The target is the Ppx/GppA phosphatase from Streptococcus.

Target sequence: MNYGIVDIGSNTIRLNVYQVEENGYTILFSKKYTVGLASYFEEDKLSREGIEGLKVTISNILDIKKSVKIEQMLFFATASLRNATNNQEIIVEVKDELGITIDLLSQDEESRLGHIGIEEVYGKTDGLFVDIGGGSSEVAIYQDDGIVGDASLSIGSLSLSKEFVKEILPVEAEFFAMRNHVKGLLKSKTDLGTFETLFGIGGTVRAIGRVIQSMGKTESSTQFSVKQLKNLSKKMVSYDKRAFKTLIKIAPDRLHTFVPGMAILLEICKKYDVEMVFVSNKGIREGYLLDYLEKNK

Starting minibinder: MTEREIIKELLIIILDKLIASDPGNYKDNGNDDLGLSTFQSLLNSDPKYQEAADYFEGWAKSNDPDLRQKAIDLLRQYIKEFD

The two are predicted to dock like this:
């Protein structure tokens, strides 16, 4: 049985299609739609152009059912649509025209579902959670099934690259400028304490783990020390041949965002005195699927 | 390595992915992005890659195999210029 999970985010809409069986699930494929909804907000309302763009994207996603058998396709939305003052009108319009119910997640529901995804990988966990995206970085303290602290940043690996890197790859001065910028942003956040471990999700942290593993530094791509992260960053900044050949082989599409992403992760680890990073390949989309399956046994 | 050497190796990887792709169906080349974000990063460094990036983007939007072939031909030319 195949389930589609559609995550309506600020800049992208993501579809994951899962094959679900009695003893688990697997991803069949993923698609990303760069809609840029954040750029269509006018005084906290999503503009008509933004609404039409959203509807076109949803329609294109629904067309996938013409070539793939999908029993349920579930749509949820997070911060941008949640905070839109016209979100109820949008939800009604989408329902009326496309037959789709968008589940508008509260901040608490978003946190809970993300944690279900992390627990799927690591079991019961409390601690520091980080998701480094292209345009923003989510930084949260998770305790007792909820977020108890938030140090999220308005920058991500792509936005940092665009602001600080003149060419494709940062020179040493640009790397330290990026780190100083992130440090400044983190300094304005409430002190959330120290954490020996950090749980990272998202493409940037996954790519870092894979590069460290491939260079023979760990047995797994799903954990690495901050010392290993620091050592890799020195190699990247010095344009080390093996480090860059490894990056190009593993994640060539991240050539321009890998080092900026490392700058963000390094400063978060420094602020919270982190020693170890654990990588989750499962997050809110997996959490949403699992929560749905549990409620609909 | 120099940035120039890194860029050459990246262009070779992009070319190999394009050669392996289905000329008439950009989106059905498996789960891999064929490097559109990589072309965008090259645009930030040197506008000479803009023409190949435009052909690649045009192929992604239209599935026109002639645009794919033009991107391949330009990538081969760019790589030859490093030799």
């Amino acid at each position: 049985m195949n389930y589609g999970i559609v995550d309506i985010g600020s800049n992208t809409i993501r579809l994951n299609v899962y094959q679900v069986e009695e003893n688990g699930y697997t991803i069949l494929f993923s698609k990303k739609y760069t809609v840029g909804l954040a750029s269509y907000f006018e005084e906290d309302k999503l503009s008509r152009e933004g609404i039409e763009g959203l509807k076109v994207t949803i329609s294109n996603i629904l067309d996938i059912k013409k070539s793939v058998k999908i029993e349920q396709m579930l749509f949820f939305a997070t911060a941008s649509l949640r905070n839109a003052t016209n979100n109820q009108e949008i939800i009604v319009e989408v329902k009326d025209e496309l037959g789709i119910t968008i589940d508008l997640l509260s901040q608490d529901e978003e946190s809970r579902l993300g944690h279900i995804g992390i627990e799927e990988v690591y079991g019961k966990t409390d601690g520091l959670f980080v998701d480094i995206g292209g345009g923003s970085s989510e930084v949260a303290i998770y305790q007792d099934d909820g977020i108890v602290g938030d140090a999220s940043l308005s920058i991500g690996s792509l936005s940092l690259s665009k602001e600080f890197v003149k060419e494709i790859l940062p020179v040493e001065a640009e790397f330290f400028a990026m780190r100083n910028h992130v440090k400044g942003l983190l300094k304005s956040k409430t002190d959330l304490g120290t954490f020996e471990t950090l749980f990272g999700i998202g493409g940037t942290v996954r790519a870092i783990g894979r590069v460290i593993q491939s260079m023979g530094k760990t047995e797994s791509s799903t954990q690495f020390s901050v010392k290993q992260l620091k050592n890799l960053s020195k190699k990247m900044v010095s344009y080390d041949k093996r480090a860059f050949k490894t990056l190009i082989k593993i994640a060539p599409d991240r050539l321009h965002t890998f080092v900026p992403g490392m700058a963000i992760l390094l400063e978060i680890c420094k602020k919270y005195d982190v020693e170890m990073v654990f990588v989750s390949n499962k997050g809110i989309r997996e959490g949403y699927l699992l929560d749905y399956l549990e409620k609909n046994k | 390595m120099t940035e120039r050497e890194i860029i050459k190796e990246l262009l070779i990887i992009i070319l190999d992915k394009l050669i392996a792709s289905d000329p008439g169906n950009y989106k059905d080349n498996g789960n891999d992005d064929l490097g559109l974000s990589t072309f965008q990063s090259l645009l930030n460094s040197d506008p000479k890659y803009q023409e190949a990036a435009d052909y690649f983007e045009g192929w992604a939007k239209s599935n026109d195999p002639d645009l794919r072939q033009k991107a391949i031909d330009l990538l081969r030319q760019y790589i030859k210029e490093f030799d």

All structures and binding outcomes here were computed rather than measured.

The first trial was Asn31Thr, at a binder helix 2 position with no stable target contact. Predicted affinity stayed about the same, so the starting design remained the running best. Thr31 found no partner either, which probably explains the indifference.

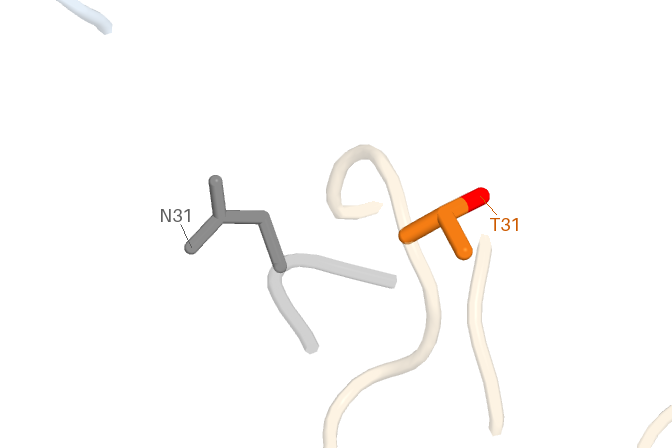
Asn31Thr with the old binder overlaid on the new pose, old side chain gray and new orange; target residues, otherwise blue, are too distant to appear. Each close-up shows one of several predicted models, with close polar atoms joined by dashes; the text follows the consensus of the predictions, so the two can differ.

Let's talk about Glu3Val/Glu9Asp in helix 1. Glu3 lay against target Leu169, near the like-charged Glu167, while Glu9 grazed target Lys245 and Ile248. The pair hardly changed predicted binding. In a shifted pose, Val3 met target Tyr239, and contacts gained elsewhere may have offset those lost.

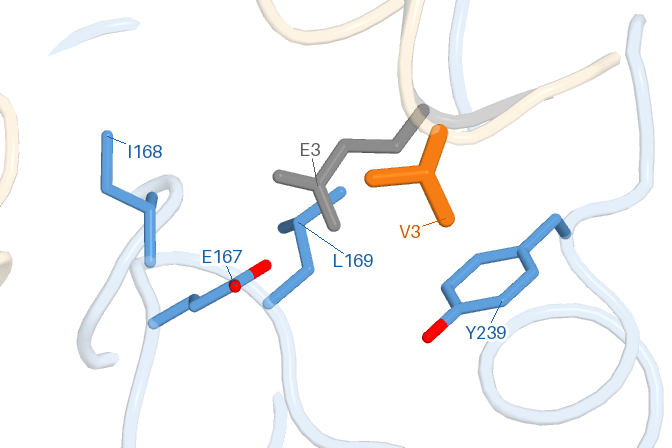
Glu3Val beside target Glu167, Ile168, Leu169 and Tyr239.

Glu3Asp/Ser37Tyr shortened that same Glu3 and replaced a helix 2 serine hydrogen-bonded to the backbone of target Asp253. I'd call it a loser for predicted binding. No reliable pose emerged, so contacts couldn't explain the loss or assign it to either mutation.

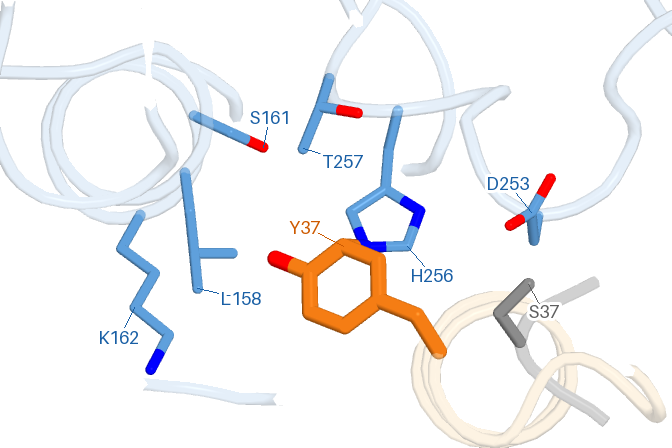
Ser37Tyr with target Asp253, His256 and Thr257.

Lys27Arg changed a loop residue that had no consistent partner. The modelled interface bound about as before. Arg27 only brushed target Tyr33, Thr34, Gly53 and Thr57, apparently too lightly to matter.

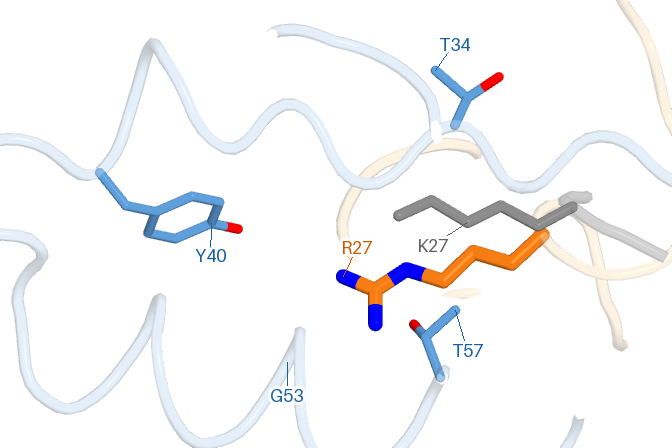
Lys27Arg, overlaid on the new pose, near target Thr34, Tyr40, Gly53 and Thr57.

Ile6Glu/Asn31Glu replaced the unengaged Asn31 and a helix 1 isoleucine nestled against target Leu169, Phe244 and Leu255. The computed call: far worse. The binder could not be placed with confidence. I suspect the cost of putting a charge against that hydrophobic patch, though neither mutation was tried alone.

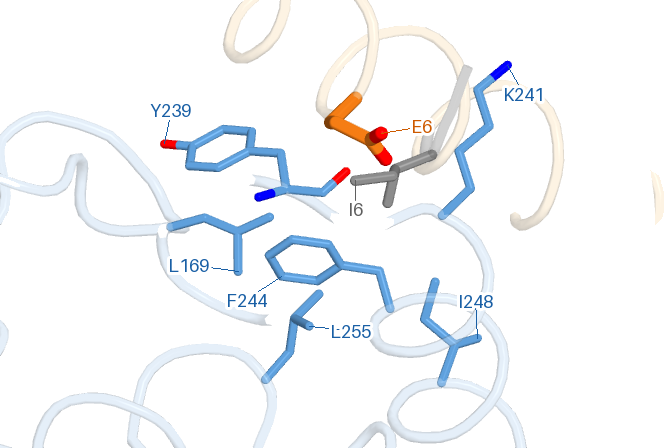
Ile6Glu among target Leu169, Phe244, Ile248 and Leu255.

The binder was next changed by Asp32Leu/Ser41Val in helix 2, where Asp32 had no lasting contact and Ser41 touched target His256. What followed was a large predicted enhancement, and this became the running best. Val41 contacted target Asp253 as well as His256, and a shifted pose brought binder Tyr26 onto target Phe29, Ser67 and Val68. Leu32 remained unengaged. The added packing plausibly helped, but the credit belongs to the pair.

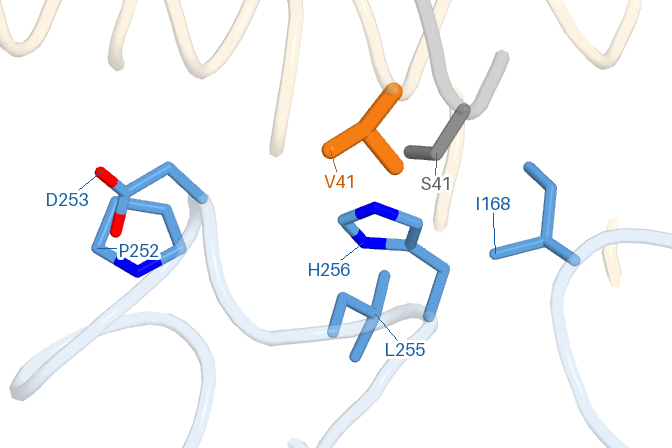
Ser41Val with target Ile168, Pro252, Asp253, Leu255 and His256.

Tyr26Arg replaced the loop tyrosine now resting on target Phe29, Ser67 and Val68. Predicted affinity went down. Arg26 merely skimmed target Ser67, suggesting that a flexible, charged side chain was a poor substitute for a ring on this largely nonpolar surface.

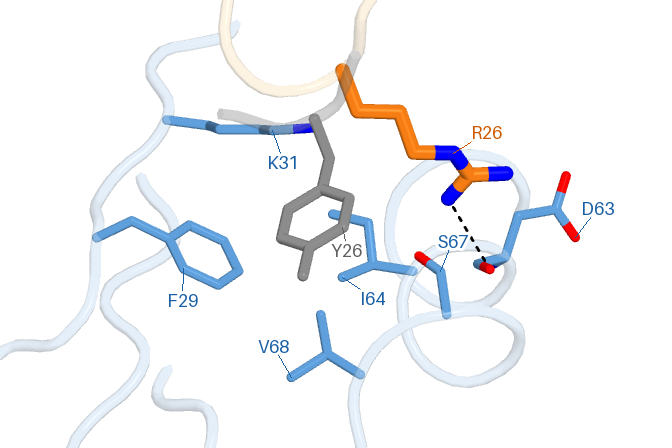
Tyr26Arg near target Phe29, Lys31, Ser67 and Val68.

Now take Tyr26Arg/Leu34Glu, which also replaced a helix 2 leucine lying against target Pro252 and Asp253. It hurt predicted binding relative to the running best. Arg26 again lost the ring's packing, and Glu34 kept only target Pro252. Tyr26Arg alone had fared similarly, leaving the effect of Leu34Glu unclear.

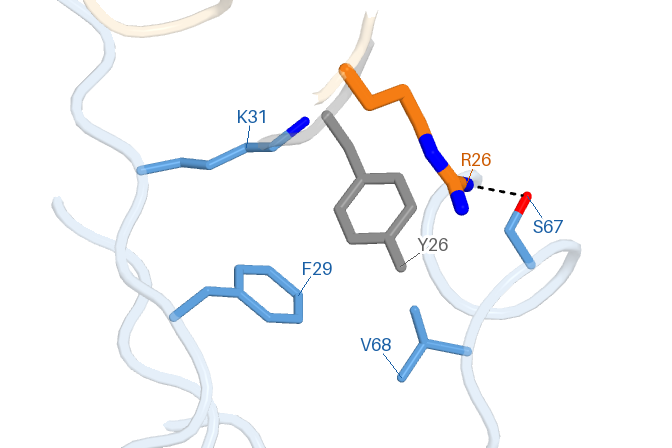
Tyr26Arg in the double mutant, with target Phe29, Lys31, Ser67 and Val68.

Asn44Met altered a helix 2 residue that just reached target His256. I'd call it neutral for predicted binding. Met44 settled against target Ile168 and His256, but binder Tyr26 lost target Ser67 and Val68, perhaps cancelling the benefit.

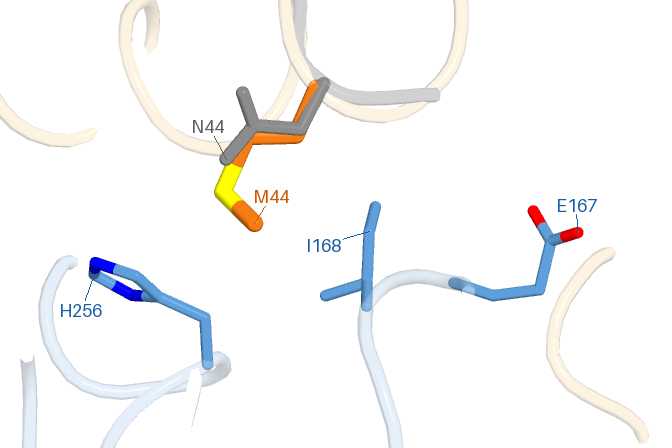
Asn44Met beside target Glu167, Ile168 and His256.

Glu5Lys reversed the charge of a helix 1 residue without a steady partner. The modelled interface bound far worse. Lys5 had no partner either, and binder Tyr26 losing target Ser67 hardly explains so large a drop. Repulsion from nearby target Lys241 is one possibility.

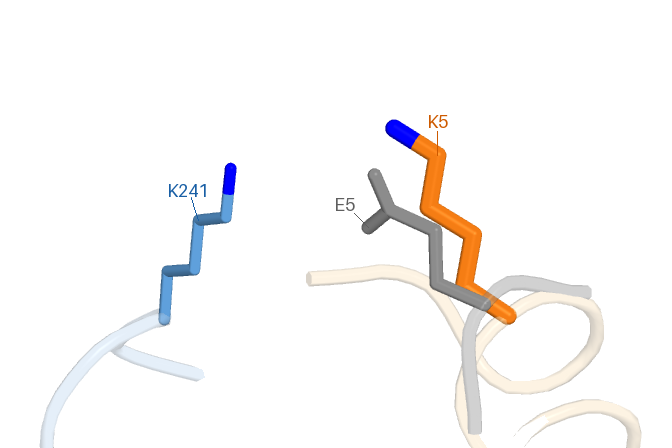
Glu5Lys with target Lys241.

Tyr26Ala/Ser37Gln removed the ring on target Phe29, Ser67 and Val68, and lengthened a serine that touched target Thr34 and hydrogen-bonded to Asp253. The predicted call: far worse. Ala26 made no stable contact, while Gln37 kept both neighbors but lost the hydrogen bond. Either loss could have contributed.

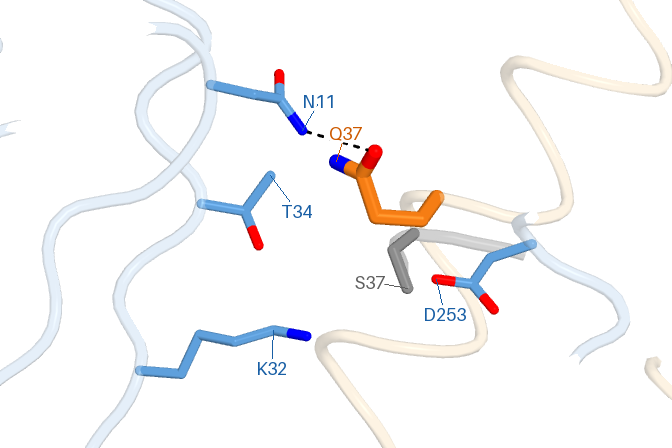
Ser37Gln among target Asn11, Lys32, Thr34 and Asp253.

The binder was then changed by Val41Arg, at the valine touching target Asp253 and His256. Predicted impairment followed. Arg41 hydrogen-bonded to target Ser161 and the backbones of Val165 and Glu167, but the pose moved and binder Tyr26 left its whole patch. The new bonds apparently failed to repay that lost packing.

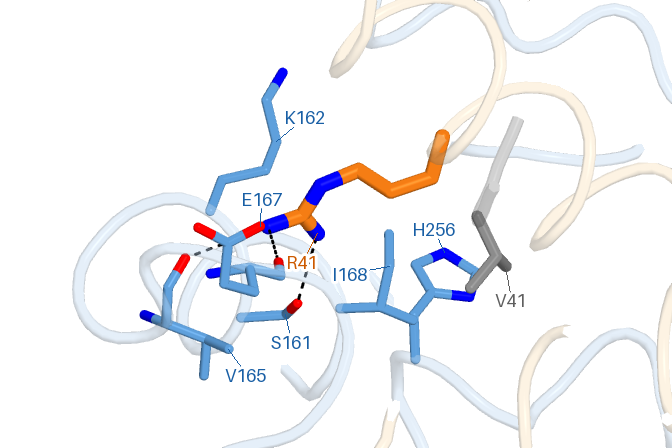
Val41Arg, overlaid on the new pose, with target Ser161, Val165, Glu167, Ile168 and His256.

Ile13Val trimmed a helix 1 residue that sat against target Ile248 and Pro252. Predicted affinity went up, and the mutation joined the running best. Val13 retained target Pro252, while binder Ile6 gained target Tyr239 and Phe244. A smaller branched side chain may have let the helix seat more comfortably.

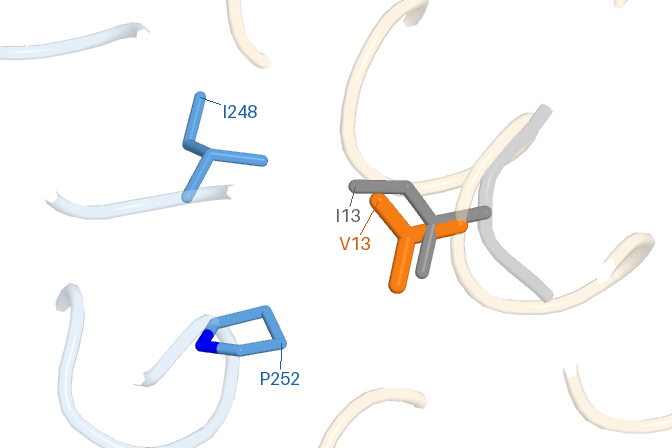
Ile13Val beside target Ile248 and Pro252.

Let's turn to Ser45Ile, at a helix 2 serine touching target Ile168. It helped predicted binding and was carried forward. Ile45 kept the same partner, probably offering it a better hydrophobic match than a hydroxyl could. Elsewhere, binder Glu5 formed a salt bridge with target Lys241, and binder Met1 took over from Ile6 against target Phe244.

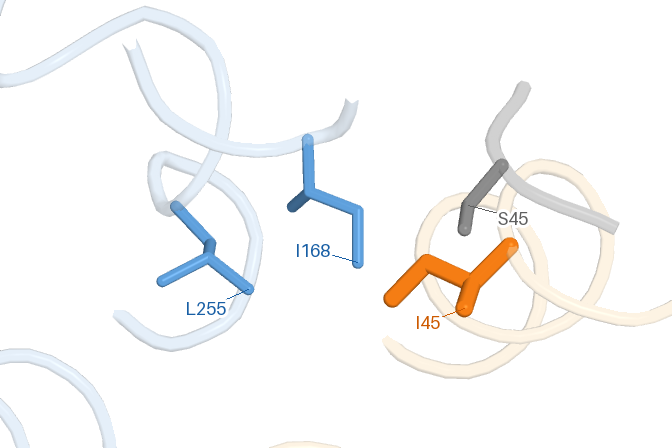
Ser45Ile with target Ile168 and Leu255.

Ser37Tyr/Thr38Tyr enlarged two helix 2 residues, the serine hydrogen-bonded to target Asp253 and the threonine resting on target Pro252. I'd call it a heavy loser for predicted binding. Tyr38 kept its partner, but Tyr37 traded target Asp253 for Thr34, and the pose shifted, separating binder Val13 from target Pro252. Two rings were probably too bulky here.

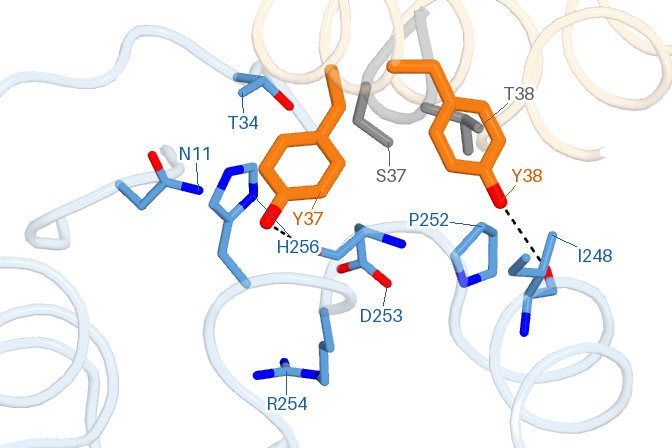
Ser37Tyr/Thr38Tyr near target Thr34, Ile248, Pro252 and Asp253.

Leu10Gln put an amide where a helix 1 leucine met target Ile248 and Leu255. The computed interface bound far worse. Gln10 kept both neighbors and even hydrogen-bonded to the backbone of target Pro252, but the binder shifted and its Glu5 salt bridge disappeared. Burying a polar group among hydrophobic residues likely cost more than the bond returned.

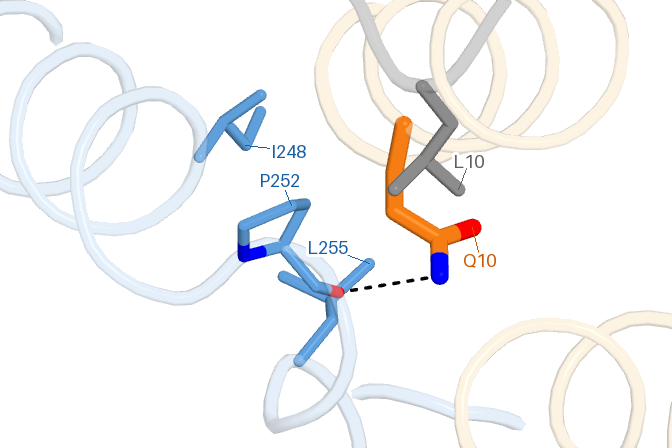
Leu10Gln among target Ile248, Pro252 and Leu255.

Ile6Val shortened the helix 1 residue lying against target Leu169. The predicted call: no real difference, so the running best stood. Val6 only lightly touched target Leu169, Ile248 and Leu255, suggesting that this position could spare a little nonpolar bulk.

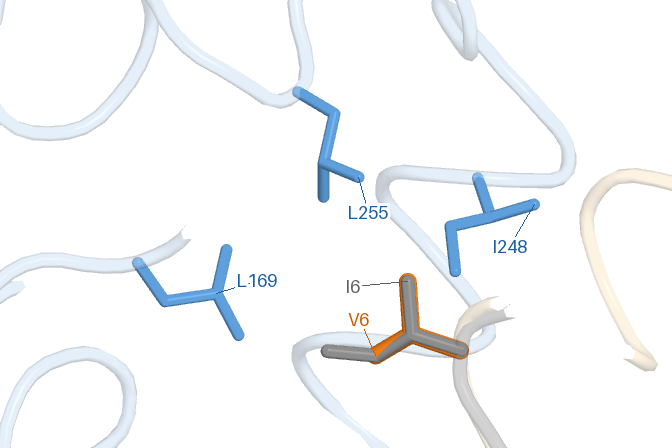
Ile6Val beside target Leu169, Ile248 and Leu255.

The overall best carried Ile13Val/Asp32Leu/Ser41Val/Ser45Ile. It was predicted to bind far better than the start, with a confidently modelled interface.

Final sequence: MTEREIIKELLIVILDKLIASDPGNYKDNGNLDLGLSTFQVLLNIDPKYQEAADYFEGWAKSNDPDLRQKAIDLLRQYIKEFD

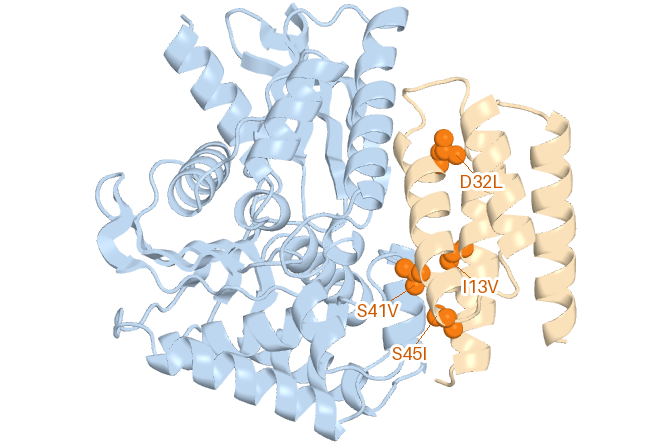
The final complex, with the target pale blue, the binder pale orange and the side chains that differ from the start as orange spheres.

For this target, the predictions favored a hydrophobic face spread over two binder helices. On helix 1, that meant isoleucine or valine at 6 near target Leu169, leucine at 10 against target Ile248 and Leu255, and valine rather than isoleucine at 13 by target Pro252. On helix 2, it meant isoleucine at 45 against target Ile168 and a compact valine at 41, which arrived together with Leu32, against target Asp253 and Leu255.

Around that face, they favored keeping aromatic Tyr26 on target Phe29, small Ser37 hydrogen-bonded to target Asp253, and acidic Glu5 near target Lys241. Binder Glu9 and Asp33 also formed salt bridges in the final model, with target Lys245 and Lys31 respectively. The predictions argued against glutamine at binder position 10, lysine at 5, and arginine at 26 or 41. Charge at 6 and extra bulk at 37 and 38 also looked risky, though only double mutants tested them. Added hydrogen bonds did not improve predicted binding in the position 10 and 41 variants that gave up nonpolar side chains to make them.